# Substitutions in a minibinder against a DUF4265 domain-containing protein

The target was a DUF4265 domain-containing protein from a Myxococcales bacterium.

Target sequence: MSTEYLSFLLDVVDGWPPVGVECLPVRETPRGHEVLAAPLFVRDVSVGDVLLVERDDQERVTSFTHAFRSSHSTIWLLRTGPGVDVEQVLEEVRNVGCSTTALDRLGAYSICVPSNVAMFDVDSVLDRLSEDDLAVAFPSSRHPE

Starting binder sequence: MIRYVTVSMHRKRVRIRIYDEDGNLLSEYVMRLRIEGDTAYLVNAELFTPFAELLNRIVLEAYLSESGRAEVDFKGVRYIVIDIQKVLAQ

Structure prediction before any mutation:
């Protein structure tokens, strides 16, 4: 029942992402590694996913598959301009039921949208943002369209 | 080399799935869509993926297609867009 960490090797192209490894908190289960927090850089992963991983000789995850795909979504935010109060945005999405992770020094943030939170409520927050100041991506979209 | 692509446009989002020749899913991207007249593109895609140029070409050709199919040649790979779904009005 203890939290462990997996180091995911990132595919850095043209300096992005600006880190080579992301460490994600996981829990061991009989079916694999259950993800406990929304990633900042690892694509197609949500909280509650159970992953089967392959590692290199330095114990870094080089590839993975999903033994189970949760119904939680992951959203990425990236600060691109000075005119946005990112903490206020994060507070608003938390108020509708999401959890968030911040890497403020890089201006990178992740949002876990639980399956029981309507994506419409999250989009209502995000639609008010200036695209010139805060970029948005959807690296793991598990909610119904 | 040939890869197959599906594109689904729903309101402000685009889902792009890319498959190898054997039908195995290679990658999936979901990003914010913007449409301005005769053009369509992914908002800020270059900030989240090194493949933004490819994805924007796929989105534009899928948006402009009237046949439900499109094709993009990019860096020696032929991407055949085989399924295009558009739900753009609200």

All structures and outcomes here came from computational prediction, and none was measured in an experiment.

## M31V/L47F

Predicted affinity fell with M31V/L47F, so the starting design remained the running best. In binder strand 3, Met31 had grazed target Arg43 and Phe138, while the shorter valine grazed only Phe138. At binder loop position 47, phenylalanine kept leucine's packing on target Leu78 and added Thr80. Elsewhere, binder Tyr29 and Arg32 stopped packing against target Arg43 and Val136, respectively. Those losses may have outweighed the gain, but neither substitution could be blamed individually.

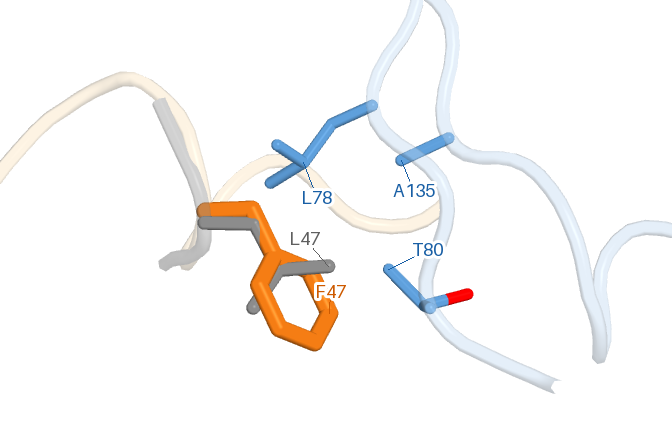
L47F beside target Leu78, Thr80 and Ala135, with the old side chain in gray, the new one in orange and target residues in blue. Here and below, any dashes link polar atoms that lie close in one sampled model; the text follows the consensus of the predictions, so the two can differ.

## Y41R

Y41R, in binder strand 5, left computed binding about level and was not kept. The tyrosine had made no stable target contact, whereas arginine formed a salt bridge with target Glu131. Binder Ser8 also gained a hydrogen bond to target Glu145, while binder Tyr29 left target Arg43. A chemically sensible new contact thus did not guarantee a net gain.

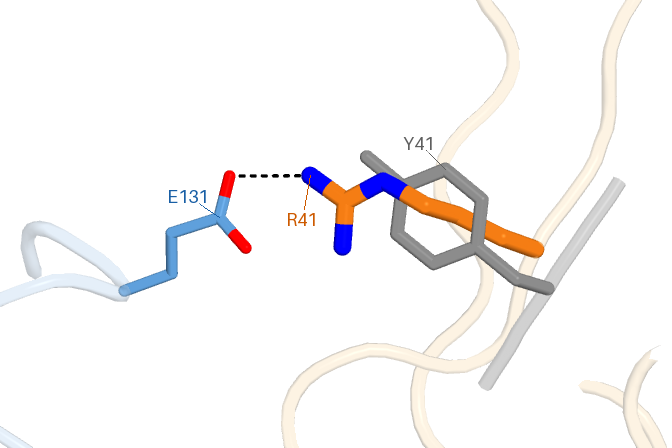
Y41R beside target Glu131.

## S8D/E28G

The S8D/E28G mutant was predicted to bind worse and was dropped. Binder Ser8, in strand 1, had lightly touched target Glu145; aspartate made no lasting contact, perhaps because the two acids repelled each other. In strand 3, glycine removed the like-charge pairing of binder Glu28 with target Asp44 and only brushed target Arg43. Glycine tends to destabilize strands, which may have offset that relief.

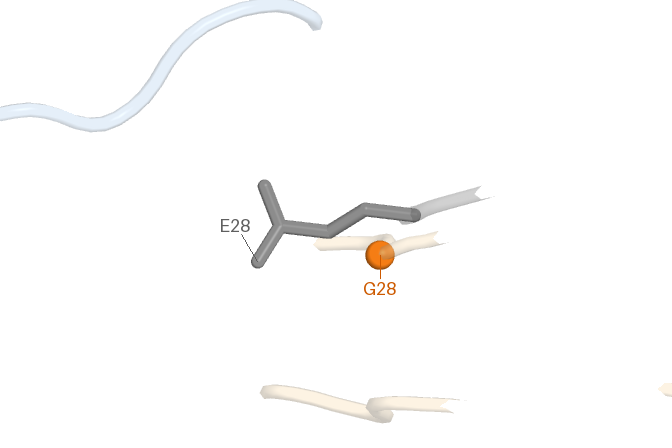
E28G, with no target residue near enough to be drawn.

## P50I

Predicted affinity hardly moved with P50I, and the running best stood. At this binder loop position, isoleucine packed against target Val13 as proline had, suggesting that either nonpolar side chain could serve. Binder Lys12 gained packing on target Asp127, while the losses included the backbone hydrogen bond between binder Val30 and target Phe138.

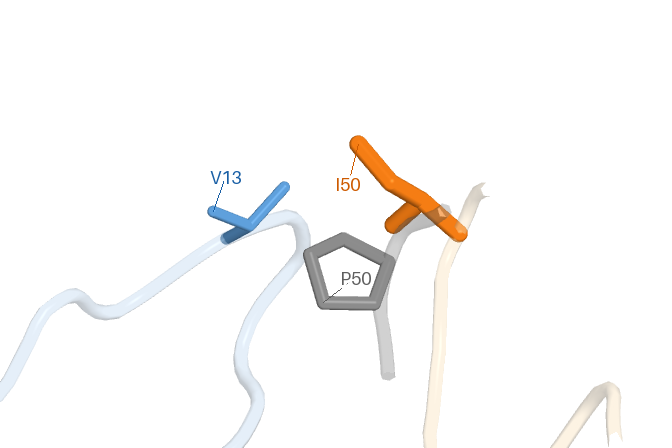
P50I beside target Val13.

## F48K

F48K was computed to be strongly unfavorable and was discarded. From its loop, binder Phe48 had nestled against target Trp76, Leu78, Ala135, Val136 and Ala137, with a backbone hydrogen bond to target Arg43. The mutant could not be placed reliably on the target, so its contacts were unknown. A charged, flexible lysine was probably a poor replacement for an aromatic ring on this hydrophobic patch.

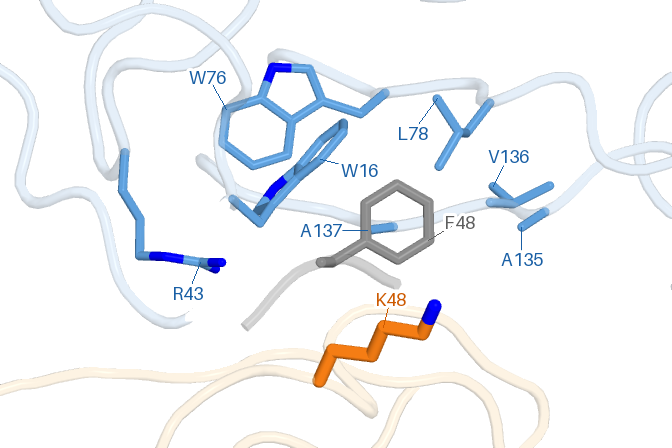
F48K laid onto the earlier design's pose, among target Trp16, Arg43, Trp76, Leu78, Ala135, Val136 and Ala137.

## R34A

Computed binding went down with R34A, so arginine stayed. Binder Arg34, in strand 4, had formed a salt bridge with target Glu131, and the short, neutral alanine held no steady contact. A new salt bridge from binder Arg11 to target Asp123 apparently did not make up the loss.

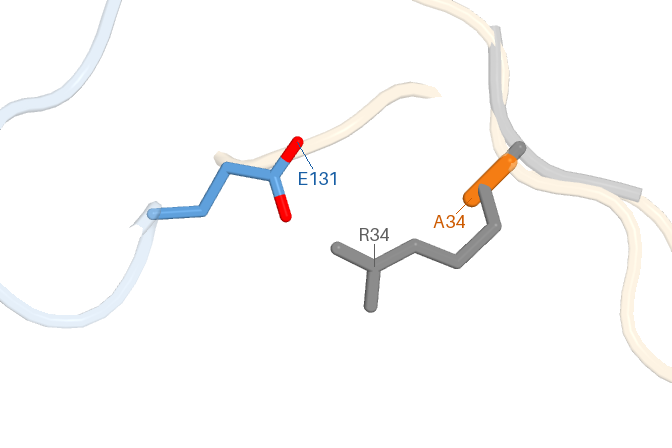
R34A beside target Glu131.

## R13Y/F48I

With R13Y/F48I, predicted affinity fell steeply, and neither substitution was kept. Binder Arg13, in strand 2, had paired with target Asp123 and leaned on target Phe138, while binder Phe48 had covered the hydrophobic patch. No trustworthy arrangement of the mutant complex emerged. Losing the positive charge, trading the flat ring for a smaller branched side chain, or both could have been responsible.

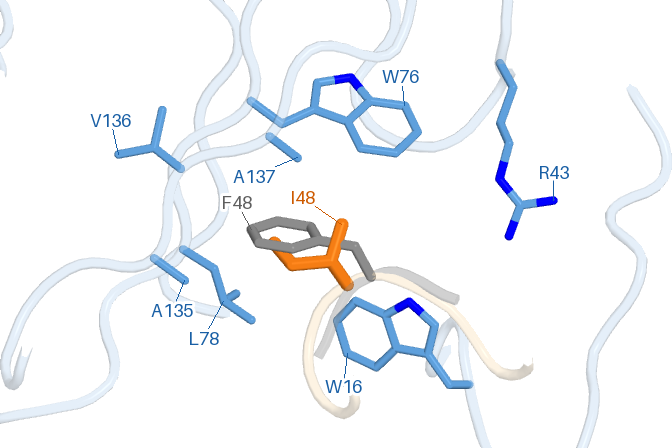
F48I among target Trp16, Arg43, Trp76, Leu78, Ala135, Val136 and Ala137.

## K12F/L47E

The K12F/L47E mutant was predicted to bind far worse and was set aside. Both positions lay in binder loops, where Lys12 had skimmed target Asp127 and Leu47 had rested on target Leu78. The mutant's placement was too uncertain to assign contacts. Either change was a plausible mismatch: one removed a positive charge near an acid, and the other brought an acid to a nonpolar surface.

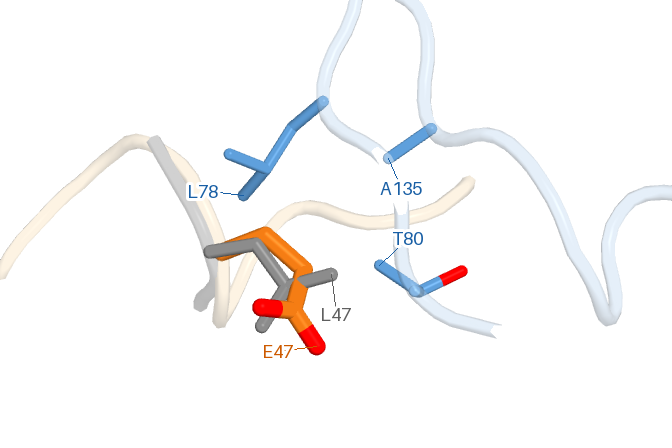
L47E beside target Leu78, Thr80 and Ala135.

## R34S

R34S was computed to be unfavorable, leaving the running best unchanged. Like alanine, serine lost the salt bridge to target Glu131 and found no stable partner. Together, the two mutants suggested that binder position 34 needed arginine's reach, its charge, or both.

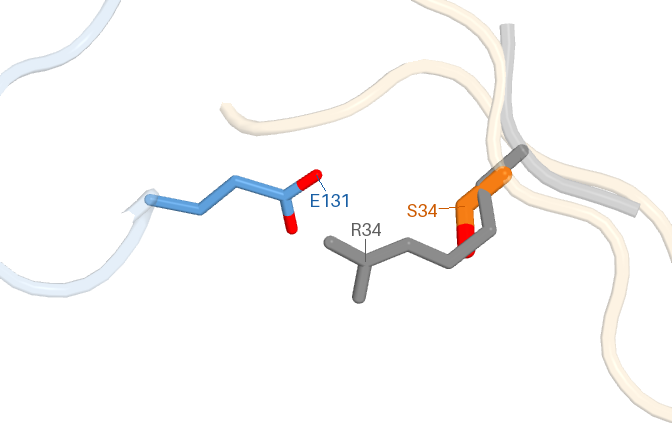
R34S beside target Glu131.

## R32K/I35R

Computed binding stayed about the same with R32K/I35R, which was not carried forward. Binder Arg32, in strand 3, had made a salt bridge with target Asp127 and packed against target Val136; lysine merely grazed target Phe138. Binder position 35, in strand 4, had no consistent target contact before or after. The Arg32 contacts therefore seemed dispensable here, unless the added charge at position 35 compensated from a distance.

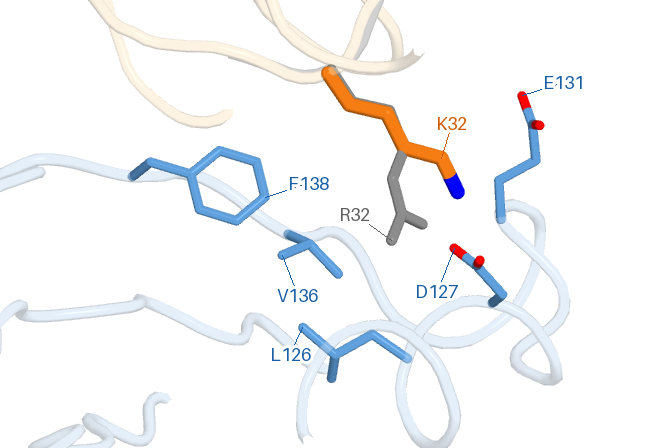
R32K among target Leu126, Asp127, Glu131, Val136 and Phe138.

## L47I

The L47I mutant was predicted to bind about as well as the running best and did not replace it. Leucine's packing on target Leu78 gave way to light touches on target Trp16, Leu78, Thr80 and Ala135. Binder Ser8, Arg11 and Lys12 gained contacts, while binder Tyr29 lost its packing and Val30 its backbone hydrogen bond. Position 47 seemed to tolerate a reshaped aliphatic side chain.

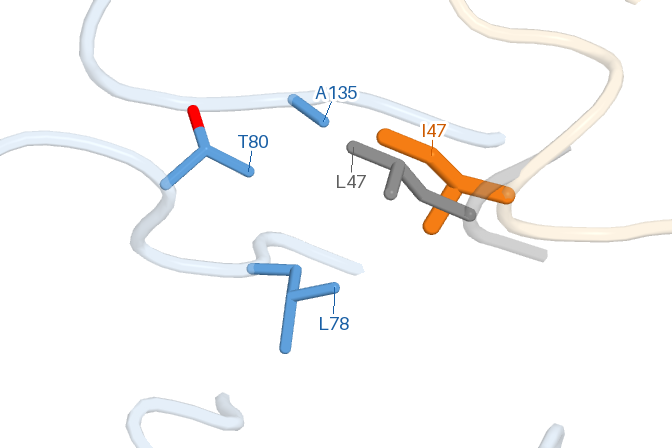
L47I beside target Leu78, Thr80 and Ala135.

## M31L

Predicted affinity rose with M31L, and this mutant became the running best. Where methionine had only brushed target Arg43 and Phe138, binder Leu31 packed against target Ala137, part of the patch under binder Phe48. As the sole substitution, it earned the credit. Leucine probably fitted this nonpolar surface more snugly than the flexible methionine, with reach that valine lacked.

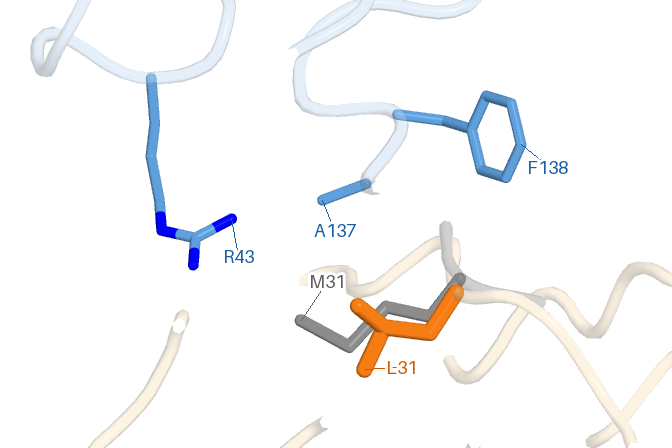
M31L beside target Arg43, Ala137 and Phe138.

## L31V/F48Y

On the new running best, L31V/F48Y sent computed binding sharply down and was rejected. Binder Val31 lost leucine's contact with target Ala137. Binder Tyr48 still packed against target Trp76, Ala135 and Ala137, but gave up Leu78, Val136 and the backbone hydrogen bond to Arg43. The backbone bond from binder Val30 to target Phe138 also disappeared. Tyrosine's hydroxyl may have suited the hydrophobic patch poorly, though its effect could not be separated from valine's.

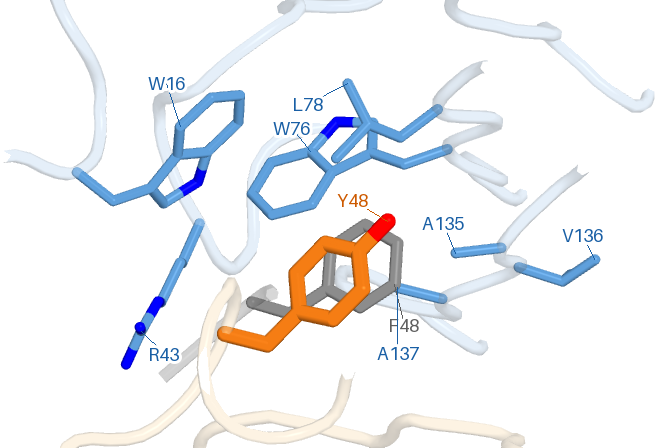
F48Y among target Trp16, Arg43, Trp76, Leu78, Ala135, Val136 and Ala137.

## L31V/R32H

L31V/R32H was computed to be highly unfavorable, so the M31L design stood. Valine again lost the packing on target Ala137, and binder Val30 again lost its backbone bond. Binder Arg32 had held a salt bridge with target Asp127 and a hydrogen bond to the backbone of target Leu126; histidine instead hydrogen-bonded to and packed against target Glu131. Binder Leu47 gained a backbone hydrogen bond to target Trp16. Every mutant containing Val31 had fared worse, which made it a suspect, although it was never tested alone.

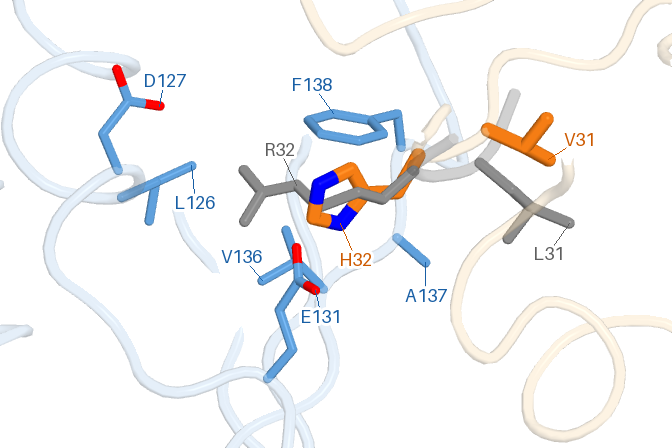
L31V/R32H among target Leu126, Asp127, Glu131, Val136, Ala137 and Phe138.

## H10F/V59I

The H10F/V59I mutant was predicted to bind worse and was not retained. Binder His10, in strand 1, had both packed against and hydrogen-bonded to target Glu145; phenylalanine kept only the packing. Binder position 59, in helix 1, made no steady target contact with either side chain. The lost hydrogen bond was the likelier cause, though an effect of Ile59 on the fold remained possible.

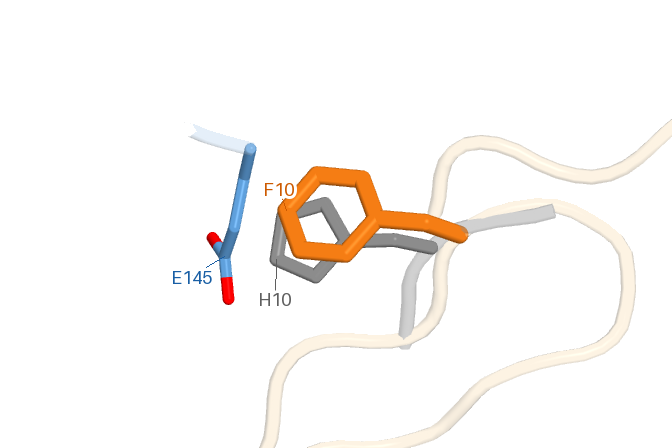
H10F beside target Glu145.

## Y41R/V43P

Computed binding went up with Y41R/V43P, making it the running best. Binder Arg41 formed a salt bridge with target Glu131, where tyrosine had lacked a stable contact. In the nearby binder loop, Pro43 packed against that same glutamate, as valine had. Binder Leu31 no longer packed on target Ala137, so that contact was apparently not essential.

Y41R alone had been neutral in the starting design despite forming the same bridge. Proline may have stiffened the loop in a useful shape, but it was never tested alone and Leu31 was now present, so the gain belonged to the pair.

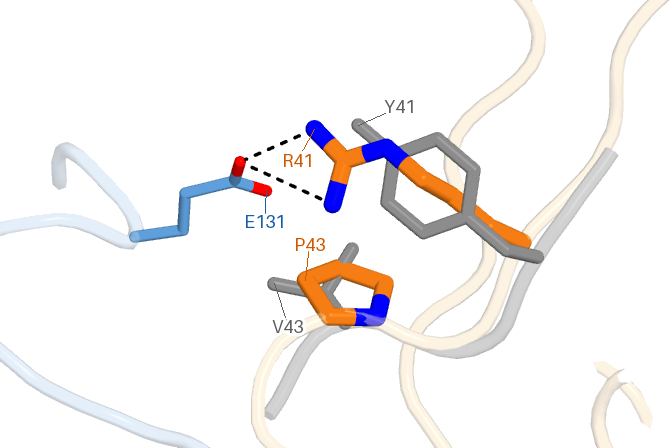
Y41R/V43P beside target Glu131.

## The overall best: M31L/Y41R/V43P

The overall best design carried M31L/Y41R/V43P. It had a confidently modelled interface and was predicted to bind far better than the start.

Final binder sequence: MIRYVTVSMHRKRVRIRIYDEDGNLLSEYVLRLRIEGDTARLPNAELFTPFAELLNRIVLEAYLSESGRAEVDFKGVRYIVIDIQKVLAQ

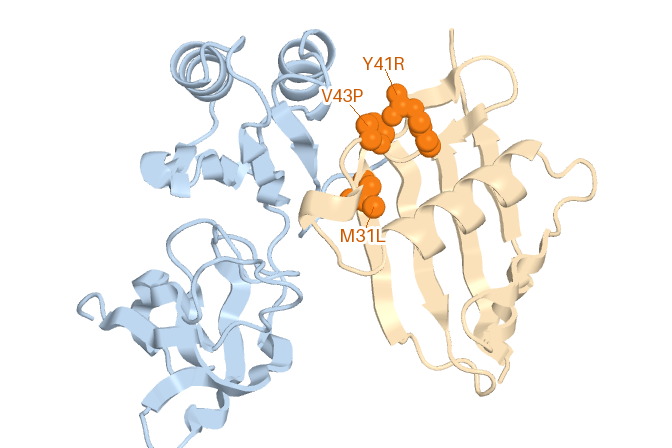
The whole final complex, with the target in pale blue, the binder in pale orange and the side chains changed by M31L/Y41R/V43P as orange spheres.

## What this target wanted from a binder

The predictions favored a hydrophobic anchor: binder Phe48 on target Trp76, Leu78, Ala135, Val136 and Ala137. Around it, they preferred leucine at binder position 31 and accepted leucine or isoleucine at 47 and proline or isoleucine at 50. Binder Val30 paired its backbone with target Phe138, although some neutral mutants lacked that bond.

They also favored positive charges and hydrogen-bond donors facing the target's acids. In the final design, binder Arg11, Arg13 and Arg32 engaged the target's Asp123 and Asp127 patch, while binder His10 and Arg15 met target Glu145. Binder Arg34, Arg41, Pro43 and Asn44 surrounded target Glu131, with Arg41 and Pro43 favored together.

The clearest things to avoid in the binder were lysine at 48 and small neutral side chains at 34. Evidence from double mutants argued less directly against isoleucine or tyrosine at 48, valine at 31, glutamate at 47, and removing the polar partners of the target's acids.